Researcher: The target is stringent starvation protein B from Hydrogenimonas.

Target sequence: MIVKLVNSPDFRDMMQAHLKDMIAFLLDEGLAFGLLCNIEHVDFDPPLPSELYEQLPSVTLFMIAGYTFESFELSERKIYFEAGFGPQNFGSVVSMPILAVLQVIVEETPLLINMALPQETEEIQKEKPGEKSSMEAFLSNPENRKFIKKS

Starting minibinder: ESRLRRIAERIADSLADRVRLEFERNHGSPLHLLSAEVEEEGDNVKITFYFDVDGKKITITIRLYINVDR

Here is the predicted structure of the unmutated complex.
Amino acid sequence: MIVKLVNSPDFRDMMQAHLKDMIAFLLDEGLAFGLLCNIEHVDFDPPLPSELYEQLPSVTLFMIAGYTFESFELSERKIYFEAGFGPQNFGSVVSMPILAVLQVIVEETPLLINMALPQETEEIQKEKPGEKSSMEAFLSNPENRKFIKKS
Amino acid sequence: ESRLRRIAERIADSLADRVRLEFERNHGSPLHLLSAEVEEEGDNVKITFYFDVDGKKITITIRLYINVDR
């Protein structure tokens, strides 16, 4: 029952709206926040050097404060912000679907938790089998899971 | 005690629930959480979930990284 609920289009639409509203509220209040994100759905422009990208785990917490906060853009379905990475502060524009946000965190407290599951036919499945699906992002690192099979 | 470790401890249960629901959708079998451990690992934090699925034990590890830029 709950899996059908969190996988439904209506629930997904509701959570997208709640995430957008929470983030917009924090931006309007001038409050720094964190976005816990599934990195599989996140794009970097320019792309990160492979050394930096390989250091990002499947779940990454982006701190939205200071310059990154000032750069933050929110559309109906997507998030954009500029951030720096690594010891040399490599600059990149980070973008992701709003639904790639797993939690919105303020001062170490999750204020909004997204339990909506991504659509199974998302663009990520256009890539090759065995990599870069939302399911694979949680389970693609050998250290993140044992291989689980339905036989 | 790092900030990222405190965050990981506060989110471990909800993250486990998210993992469980995704697994159940994709594999048809529910995971049952047995325990979770949080450890610092360099600049990352590792959350290790121990699940039971159909009588077998599996381990799922999620690493968290905080983007610490200016």
């Amino acid at each position: 029952m709950i899996v059908k609920l969190v996988n439904s289009p209506d629930f997904r639409d509701m959570m997208q709206a709640h995430l957008k509203d929470m983030i917009a509220f924090l931006l309007d209040e001038g409050l720094a926040f964190g976005l816990l994100c599934n990195i599989e759905h996140v794009d970097f422009d320019p792309p990160l050097p492979s050394e930096l990208y390989e250091q990002l785990p499947s779940v990454t917490l982006f701190m939205i404060a200071g310059y990154t906060f000032e750069s933050f853009e929110l559309s109906e379905r997507k998030i954009y912000f500029e951030a720096g990475f690594g010891p040399q502060n490599f600059g990149s524009v980070v973008s992701m679907p709003i639904l790639a946000v797993l939690q919105v965190i303020v001062e170490e407290t999750p204020l909004l938790i997204n339990m909506a599951l991504p659509q199974e036919t998302e663009e990520i499945q256009k890539e090759k089998p065995g990599e870069k699906s939302s399911m694979e992002a949680f389970l693609s690192n050998p250290e993140n899971r044992k291989f689980i099979k339905k036989s | 005690e790092s900030r990222l470790r405190r965050i990981a401890e506060r989110i471990a249960d909800s993250l486990a629930d998210r993992v469980r629901l995704e697994f159940e959708r994709n594999h048809g079998s529910p995971l049952h959480l047995l325990s979770a451990e949080v450890e610092e690992e360099g600049d990352n934090v590792k959350i290790t979930f121990y699940f039971d699925v159909d009588g077998k034990k599996i381990t799922i590890t999620i690493r968290l990284y905080i983007n610490v830029d200016r």

Modeller: All structures and outcomes here are computed predictions, and real binding may differ.

Researcher: The first binder mutant is L31M+T61K+R70L. Of those residues, only the terminal R70 holds a contact, with target N89. How does it fare?

Modeller: It is predicted to impair binding, so the start remains the incumbent. L70 reaches target Y67 and A83, among others, but binder L21 leaves target V6. No single substitution can be blamed.

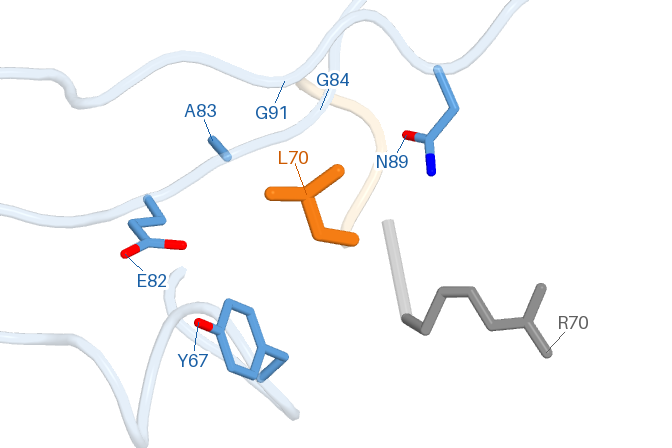
Binder R70L near target Y67, A83 and N89, with the old side chain gray, the new one orange and target residues blue. Each close-up shows one of several predicted models, with close polar atoms joined by dashes; the discussion ignores those that don't recur across predictions.

Researcher: What about R3L+I7G+L21M, all in the first helix? R3 rests on target E108, I7 on L61 and E108, and L21 on I2 and V6.

Modeller: This mutant is far less likely to bind, by the model, which cannot place it reliably. Glycine may both remove packing and loosen the helix, though the other substitutions could contribute.

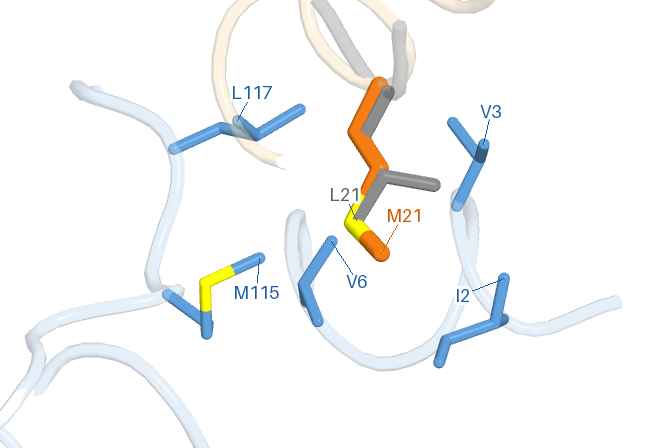
Binder L21M with target I2, V3 and V6.

Researcher: And R18T+T61I+Y65L? R18 hydrogen-bonds to the target backbone at N114 and A116, and T61 has no partner. Y65, in the third strand, lies against target L56 and P57.

Modeller: The combination is computed to be very unfavorable. T18 loses those hydrogen bonds, probably being too short, L65 loses target L56, and binder R25 gives up its salt bridge to target E120.

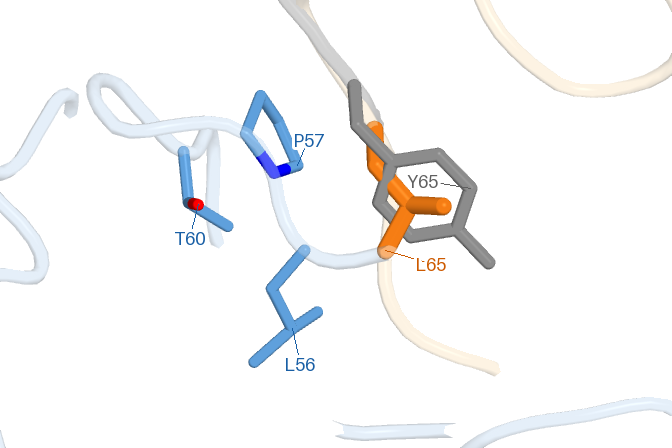
Binder Y65L with target L56, P57 and T60.

Researcher: What does R10Y do? The arginine hydrogen-bonds to target T109 and the backbone of E108.

Modeller: It is predicted to destabilize the complex. Tyrosine still lies against target E108 but makes neither bond. This acidic loop seems to suit a flexible, positively charged donor.

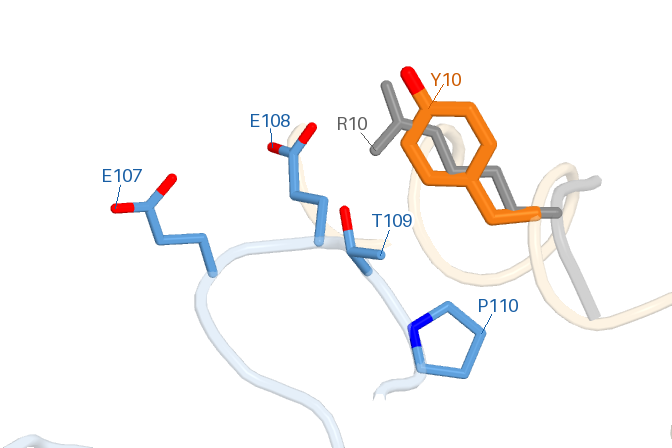
Binder R10Y beside target E107, E108 and T109.

Researcher: F23A changes a helix residue with no lasting target contact. What happens?

Modeller: The substitution is predicted to be very harmful. Alanine has no partner either, yet binder I7, I11 and Y65 lose packing on target L61, Q103 and L56, respectively. The ring may support the binder's own fold.

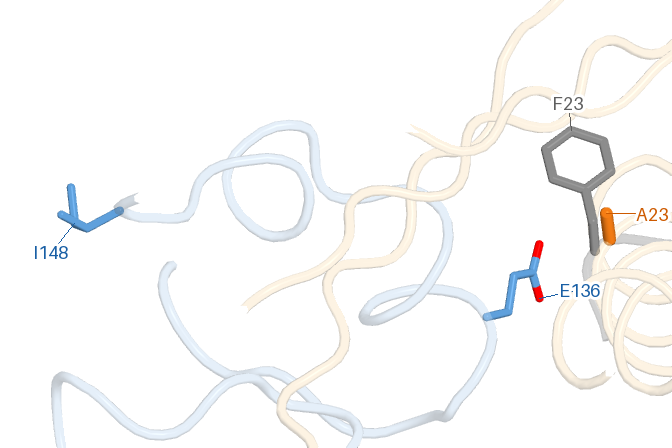
Binder F23A with target E136 and I148.

Researcher: How about D69A, in the end loop, where aspartate only brushes target T68?

Modeller: That is predicted to improve binding, and it becomes the incumbent. A69 settles against target A65, while binder I11, D17 and Y65 gain target P110, M115 and T60, respectively. A small, uncharged side chain probably sits more easily beside this nonpolar patch.

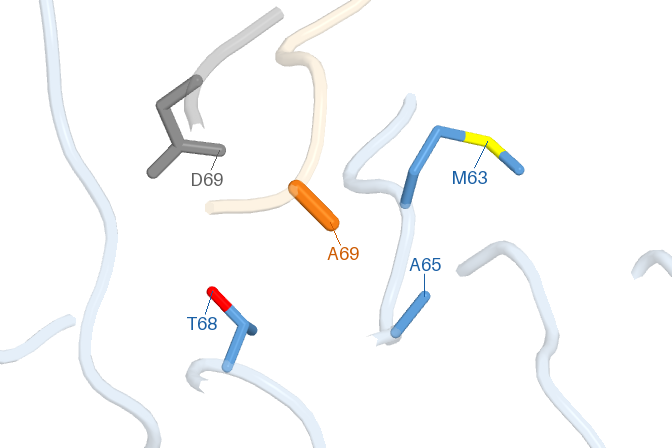
Binder D69A with target M63, A65 and T68.

Researcher: Next is E22L+K56E+K57E. In the incumbent, E22 touches target M135, K57 touches target I148, and K56 is free.

Modeller: The mutant is computed to be unfavorable. L22 meets target P118 and E136, but binder Y65 loses a backbone bond to target V59, and binder L21 loses target V6. Weaker contacts elsewhere may outweigh the new packing.

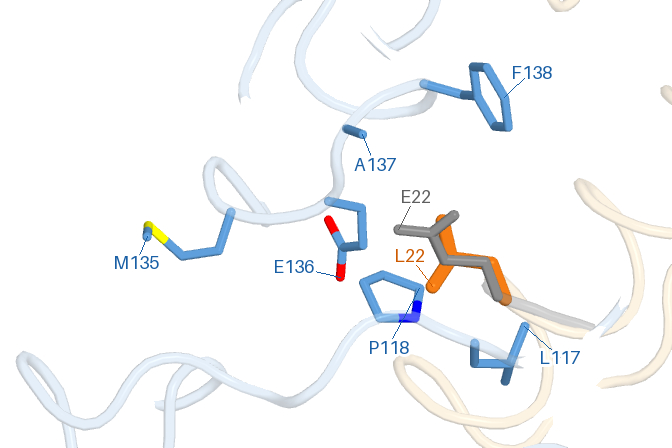
Binder E22L with target P118, M135 and E136.

Researcher: And R63M, where the strand's arginine leans on target P57?

Modeller: Binding is less likely, by the model. Methionine keeps that contact, but binder Y65 and A69 lose target T60 and A65. The local contacts do not explain why.

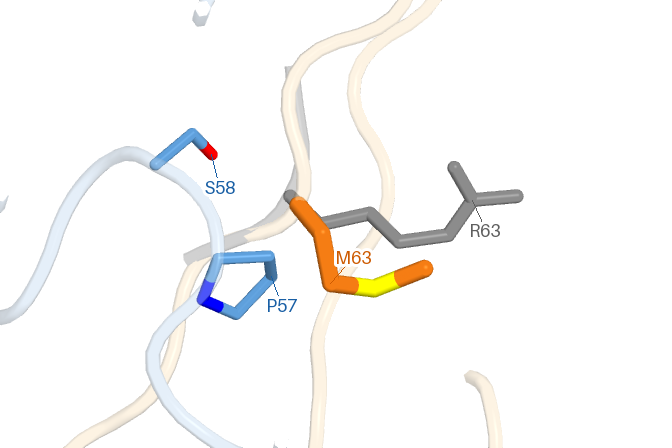
Binder R63M beside target P57 and S58.

Researcher: What if A69V enlarges the alanine that sits against target A65?

Modeller: It is predicted to be harmful. Valine adds target M63, but binder N67 loses backbone pairing with M63 and its bond to target G84. Branching may crowd the strand's end, so alanine stays.

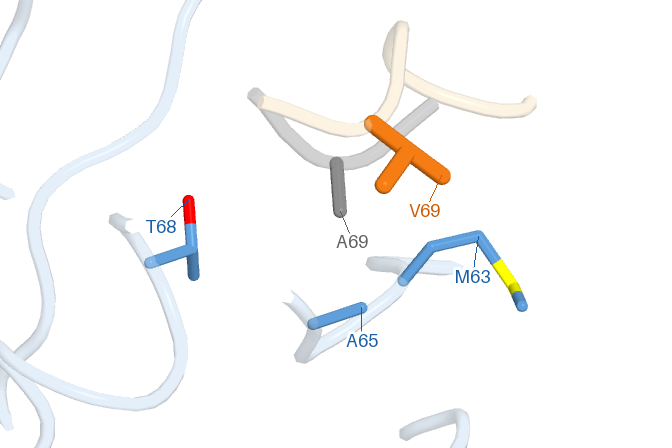
Binder A69V with target M63, A65 and T68.

Researcher: Consider R18V+K57F+T61L. R18 bonds to the target backbone, K57 rests on target I148, and T61 grazes target F138 and N144.

Modeller: This is predicted to impair binding severely, and no reliable arrangement emerges. Valine cannot supply arginine's side-chain hydrogen bonds, a plausible cause, although R18 again changes in company.

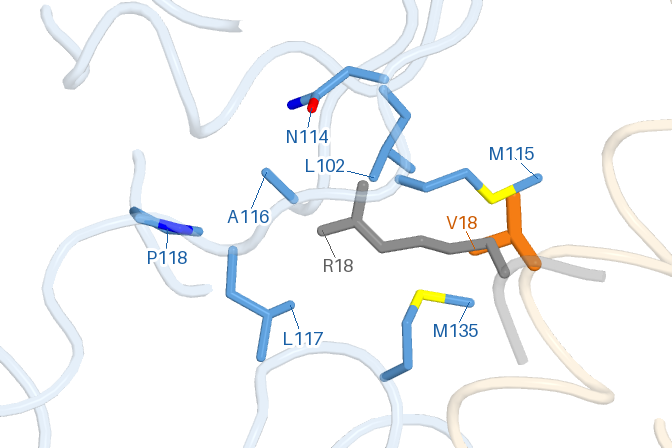
Binder R18V with target N114, M115 and A116.

Researcher: What of D17S+V68E+R70Q? D17 lies on target M115, V68 skims target M63, and R70 skims target G66, Y67 and N89.

Modeller: Together they are computed to be favorable, and all three enter the incumbent. The contacts are essentially unchanged and leave the gain unexplained.

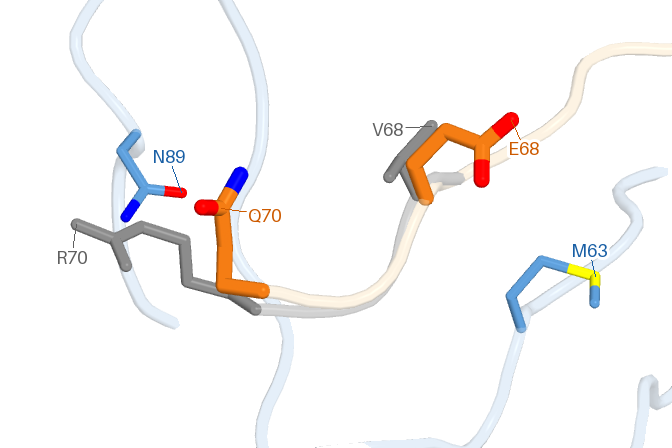
Binder V68E and R70Q with target M63 and N89.

Researcher: Then I11F+L21F+R25V. I11 nestles against target L36, Q103 and P110, and L21 against I2 and V6. R25 hydrogen-bonds to target N7 and P118 and forms the E120 salt bridge.

Modeller: They are predicted to destabilize the complex greatly. V25 retains only target V3, and the phenylalanines trade away target Q103, P110 and V6 for I105 and M115. Lost polar bonds and ill-fitting rings could both matter.

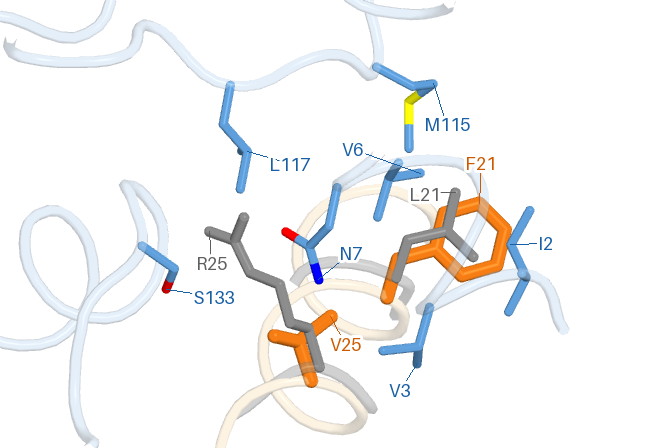
Binder L21F and R25V with target I2, V3, V6 and N7.

Researcher: How does K56E+L64I+Y65M compare? K56 is free and L64 touches target V59. Y65 covers target L56, P57 and T60, and its backbone pairs with V59 and L61.

Modeller: It is predicted to be helpful and takes over as incumbent. I64 and M65 keep the same partners. Isoleucine's preference for strands or methionine's flexibility may help, but neither is isolated.

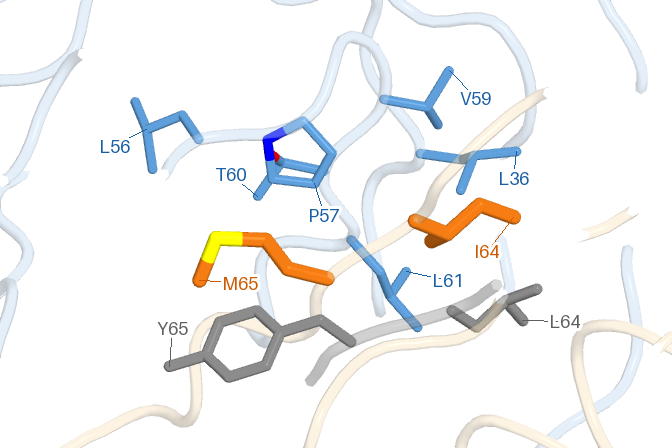
Binder L64I and Y65M with target L56, P57, V59 and T60.

Researcher: And I7V+N26E+T61I? I7 contacts target L61 and E108, N26 grazes target E120, and T61 has no steady partner.

Modeller: The set is predicted to be harmless, with no gain to carry forward. V7 loses target L61, while E26 finds target M135 and I61 finds target E143 and N144. These changes may offset one another.

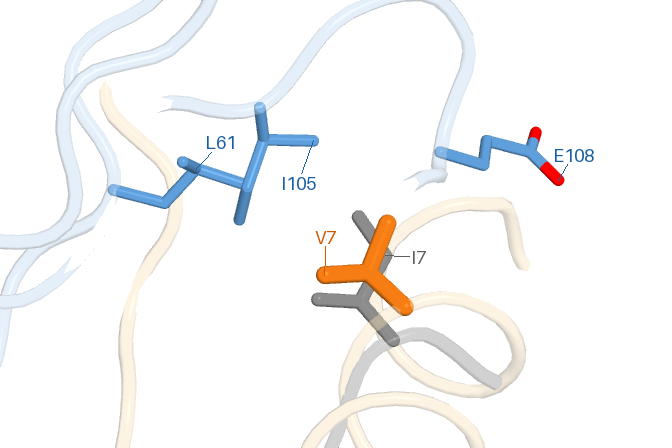
Binder I7V with target L61, I105 and E108.

Researcher: In S14G+I58V+T59I, only S14 starts with steady contacts, hydrogen-bonding to target Q103 and touching I113. What follows?

Modeller: Binding is about as likely as before, by the model, so the incumbent stands. Glycine loses that bond, but binder I11's backbone bonds to target Q103 instead, perhaps compensating. V58 picks up target F147.

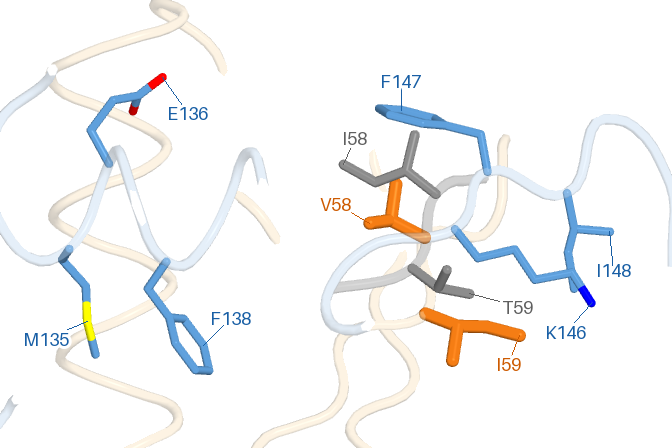
Binder I58V and T59I with target F138, K146 and F147.

Researcher: What about K57E alone, where lysine now just brushes target I148?

Modeller: It is computed to be neutral and is not kept. Glutamate only grazes target F147, so charge here seems to matter little.

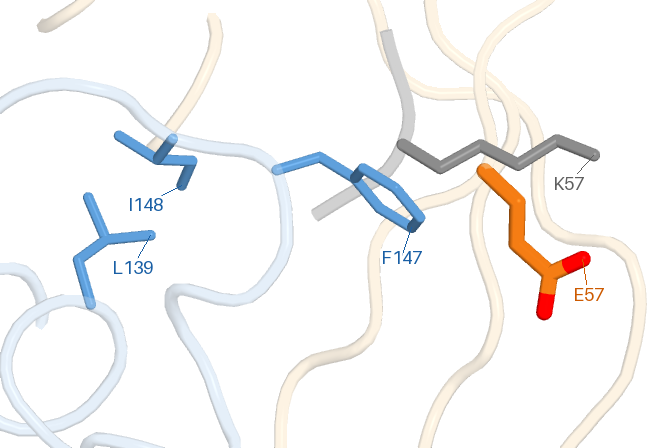
Binder K57E with target F147 and I148.

Researcher: And F23Y, where phenylalanine still has no lasting target contact?

Modeller: Predicted binding is essentially unchanged, and phenylalanine stays. Tyrosine touches target L139. Its tolerance, set against alanine's cost, fits a structural role for the ring.

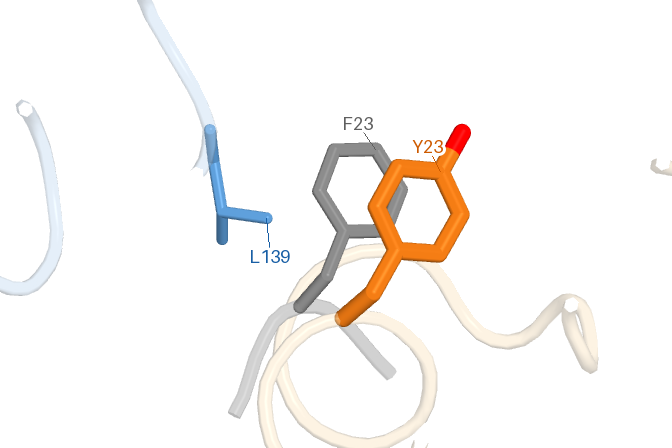
Binder F23Y beside target L139.

Researcher: How does L4Y+T48S+K57E fare? L4 skims target L61, T48 in the second strand is free, and K57 skims target I148.

Modeller: The mutant is predicted to impair binding, although E57 pairs its backbone with target I148. Neither Y4 nor S48 holds the target. Since K57E alone appears neutral, suspicion falls on those two.

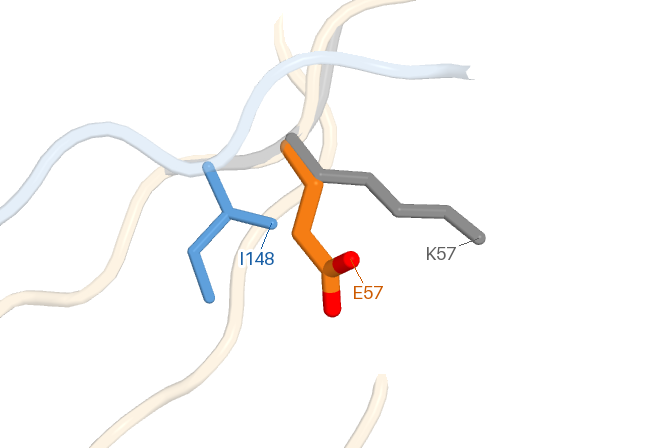
Binder K57E beside target I148.

Researcher: And L4F+M65S+Q70L? L4 skims target L61, M65 covers target L56, P57 and T60, and Q70 lightly touches the target around Y67.

Modeller: It is computed to make little difference and is not adopted. S65 loses target L56 but keeps its backbone pairing and hydrogen-bonds to T60. New packing, by F4 on target L61 and L70 on target Y67, E82 and A83, may compensate.

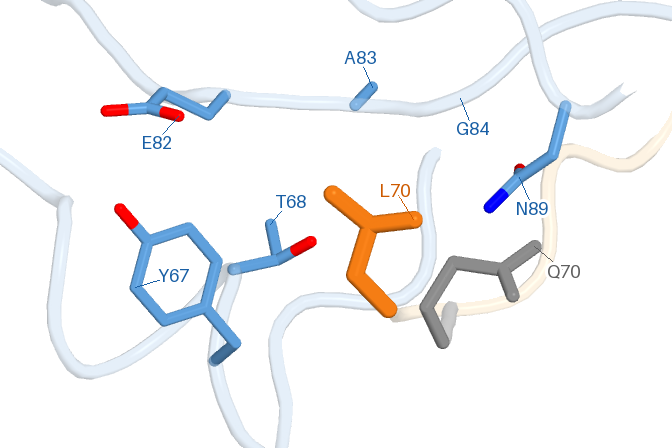
Binder Q70L with target Y67, E82 and A83.

Researcher: Which design is best overall?

Modeller: The one carrying D17S+K56E+L64I+Y65M+V68E+D69A+R70Q. It is far more likely to bind than the start, by the model, and its interface is predicted with confidence.

Final sequence: ESRLRRIAERIADSLASRVRLEFERNHGSPLHLLSAEVEEEGDNVKITFYFDVDGEKITITIRIMINEAQ

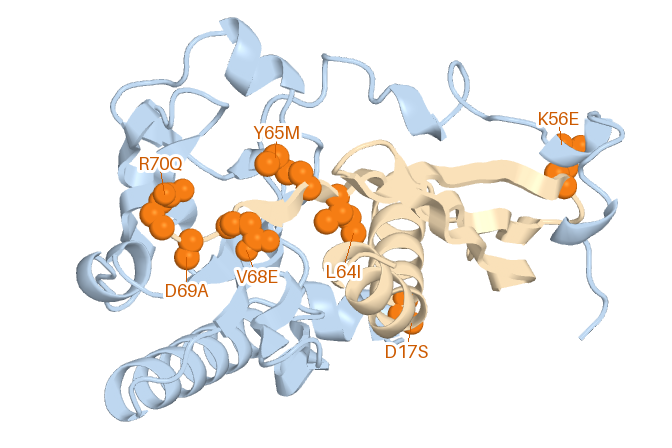
The whole final complex, with the target pale blue, the binder pale orange and side chains that differ from the start as orange spheres.

Researcher: What does this target want from a binder?

Modeller: The predictions favor a helix and a strand working together. On the helix, binder arginines supply polar bonds: R10 to target E108, R18 to the target backbone at N114 and A116, and R25 to target N7, P118 and E120. Aliphatic side chains at binder 7, 11 and 21 cover target L61, L36 and V6. Only R10 is changed alone, so the evidence for the others is weaker.

On the strand, the predictions favor backbone pairing from binder 65 and 67 to target V59, L61 and M63, with nonpolar side chains at binder 62, 64 and 66. They also prefer arginine to methionine at binder 63, alanine at 69 and an aromatic ring at 23.

They argue against replacing the helix arginines, putting aspartate or valine at 69, or removing that ring. Extra contacts with the target's C-terminal tail bring no predicted gain in these mutants.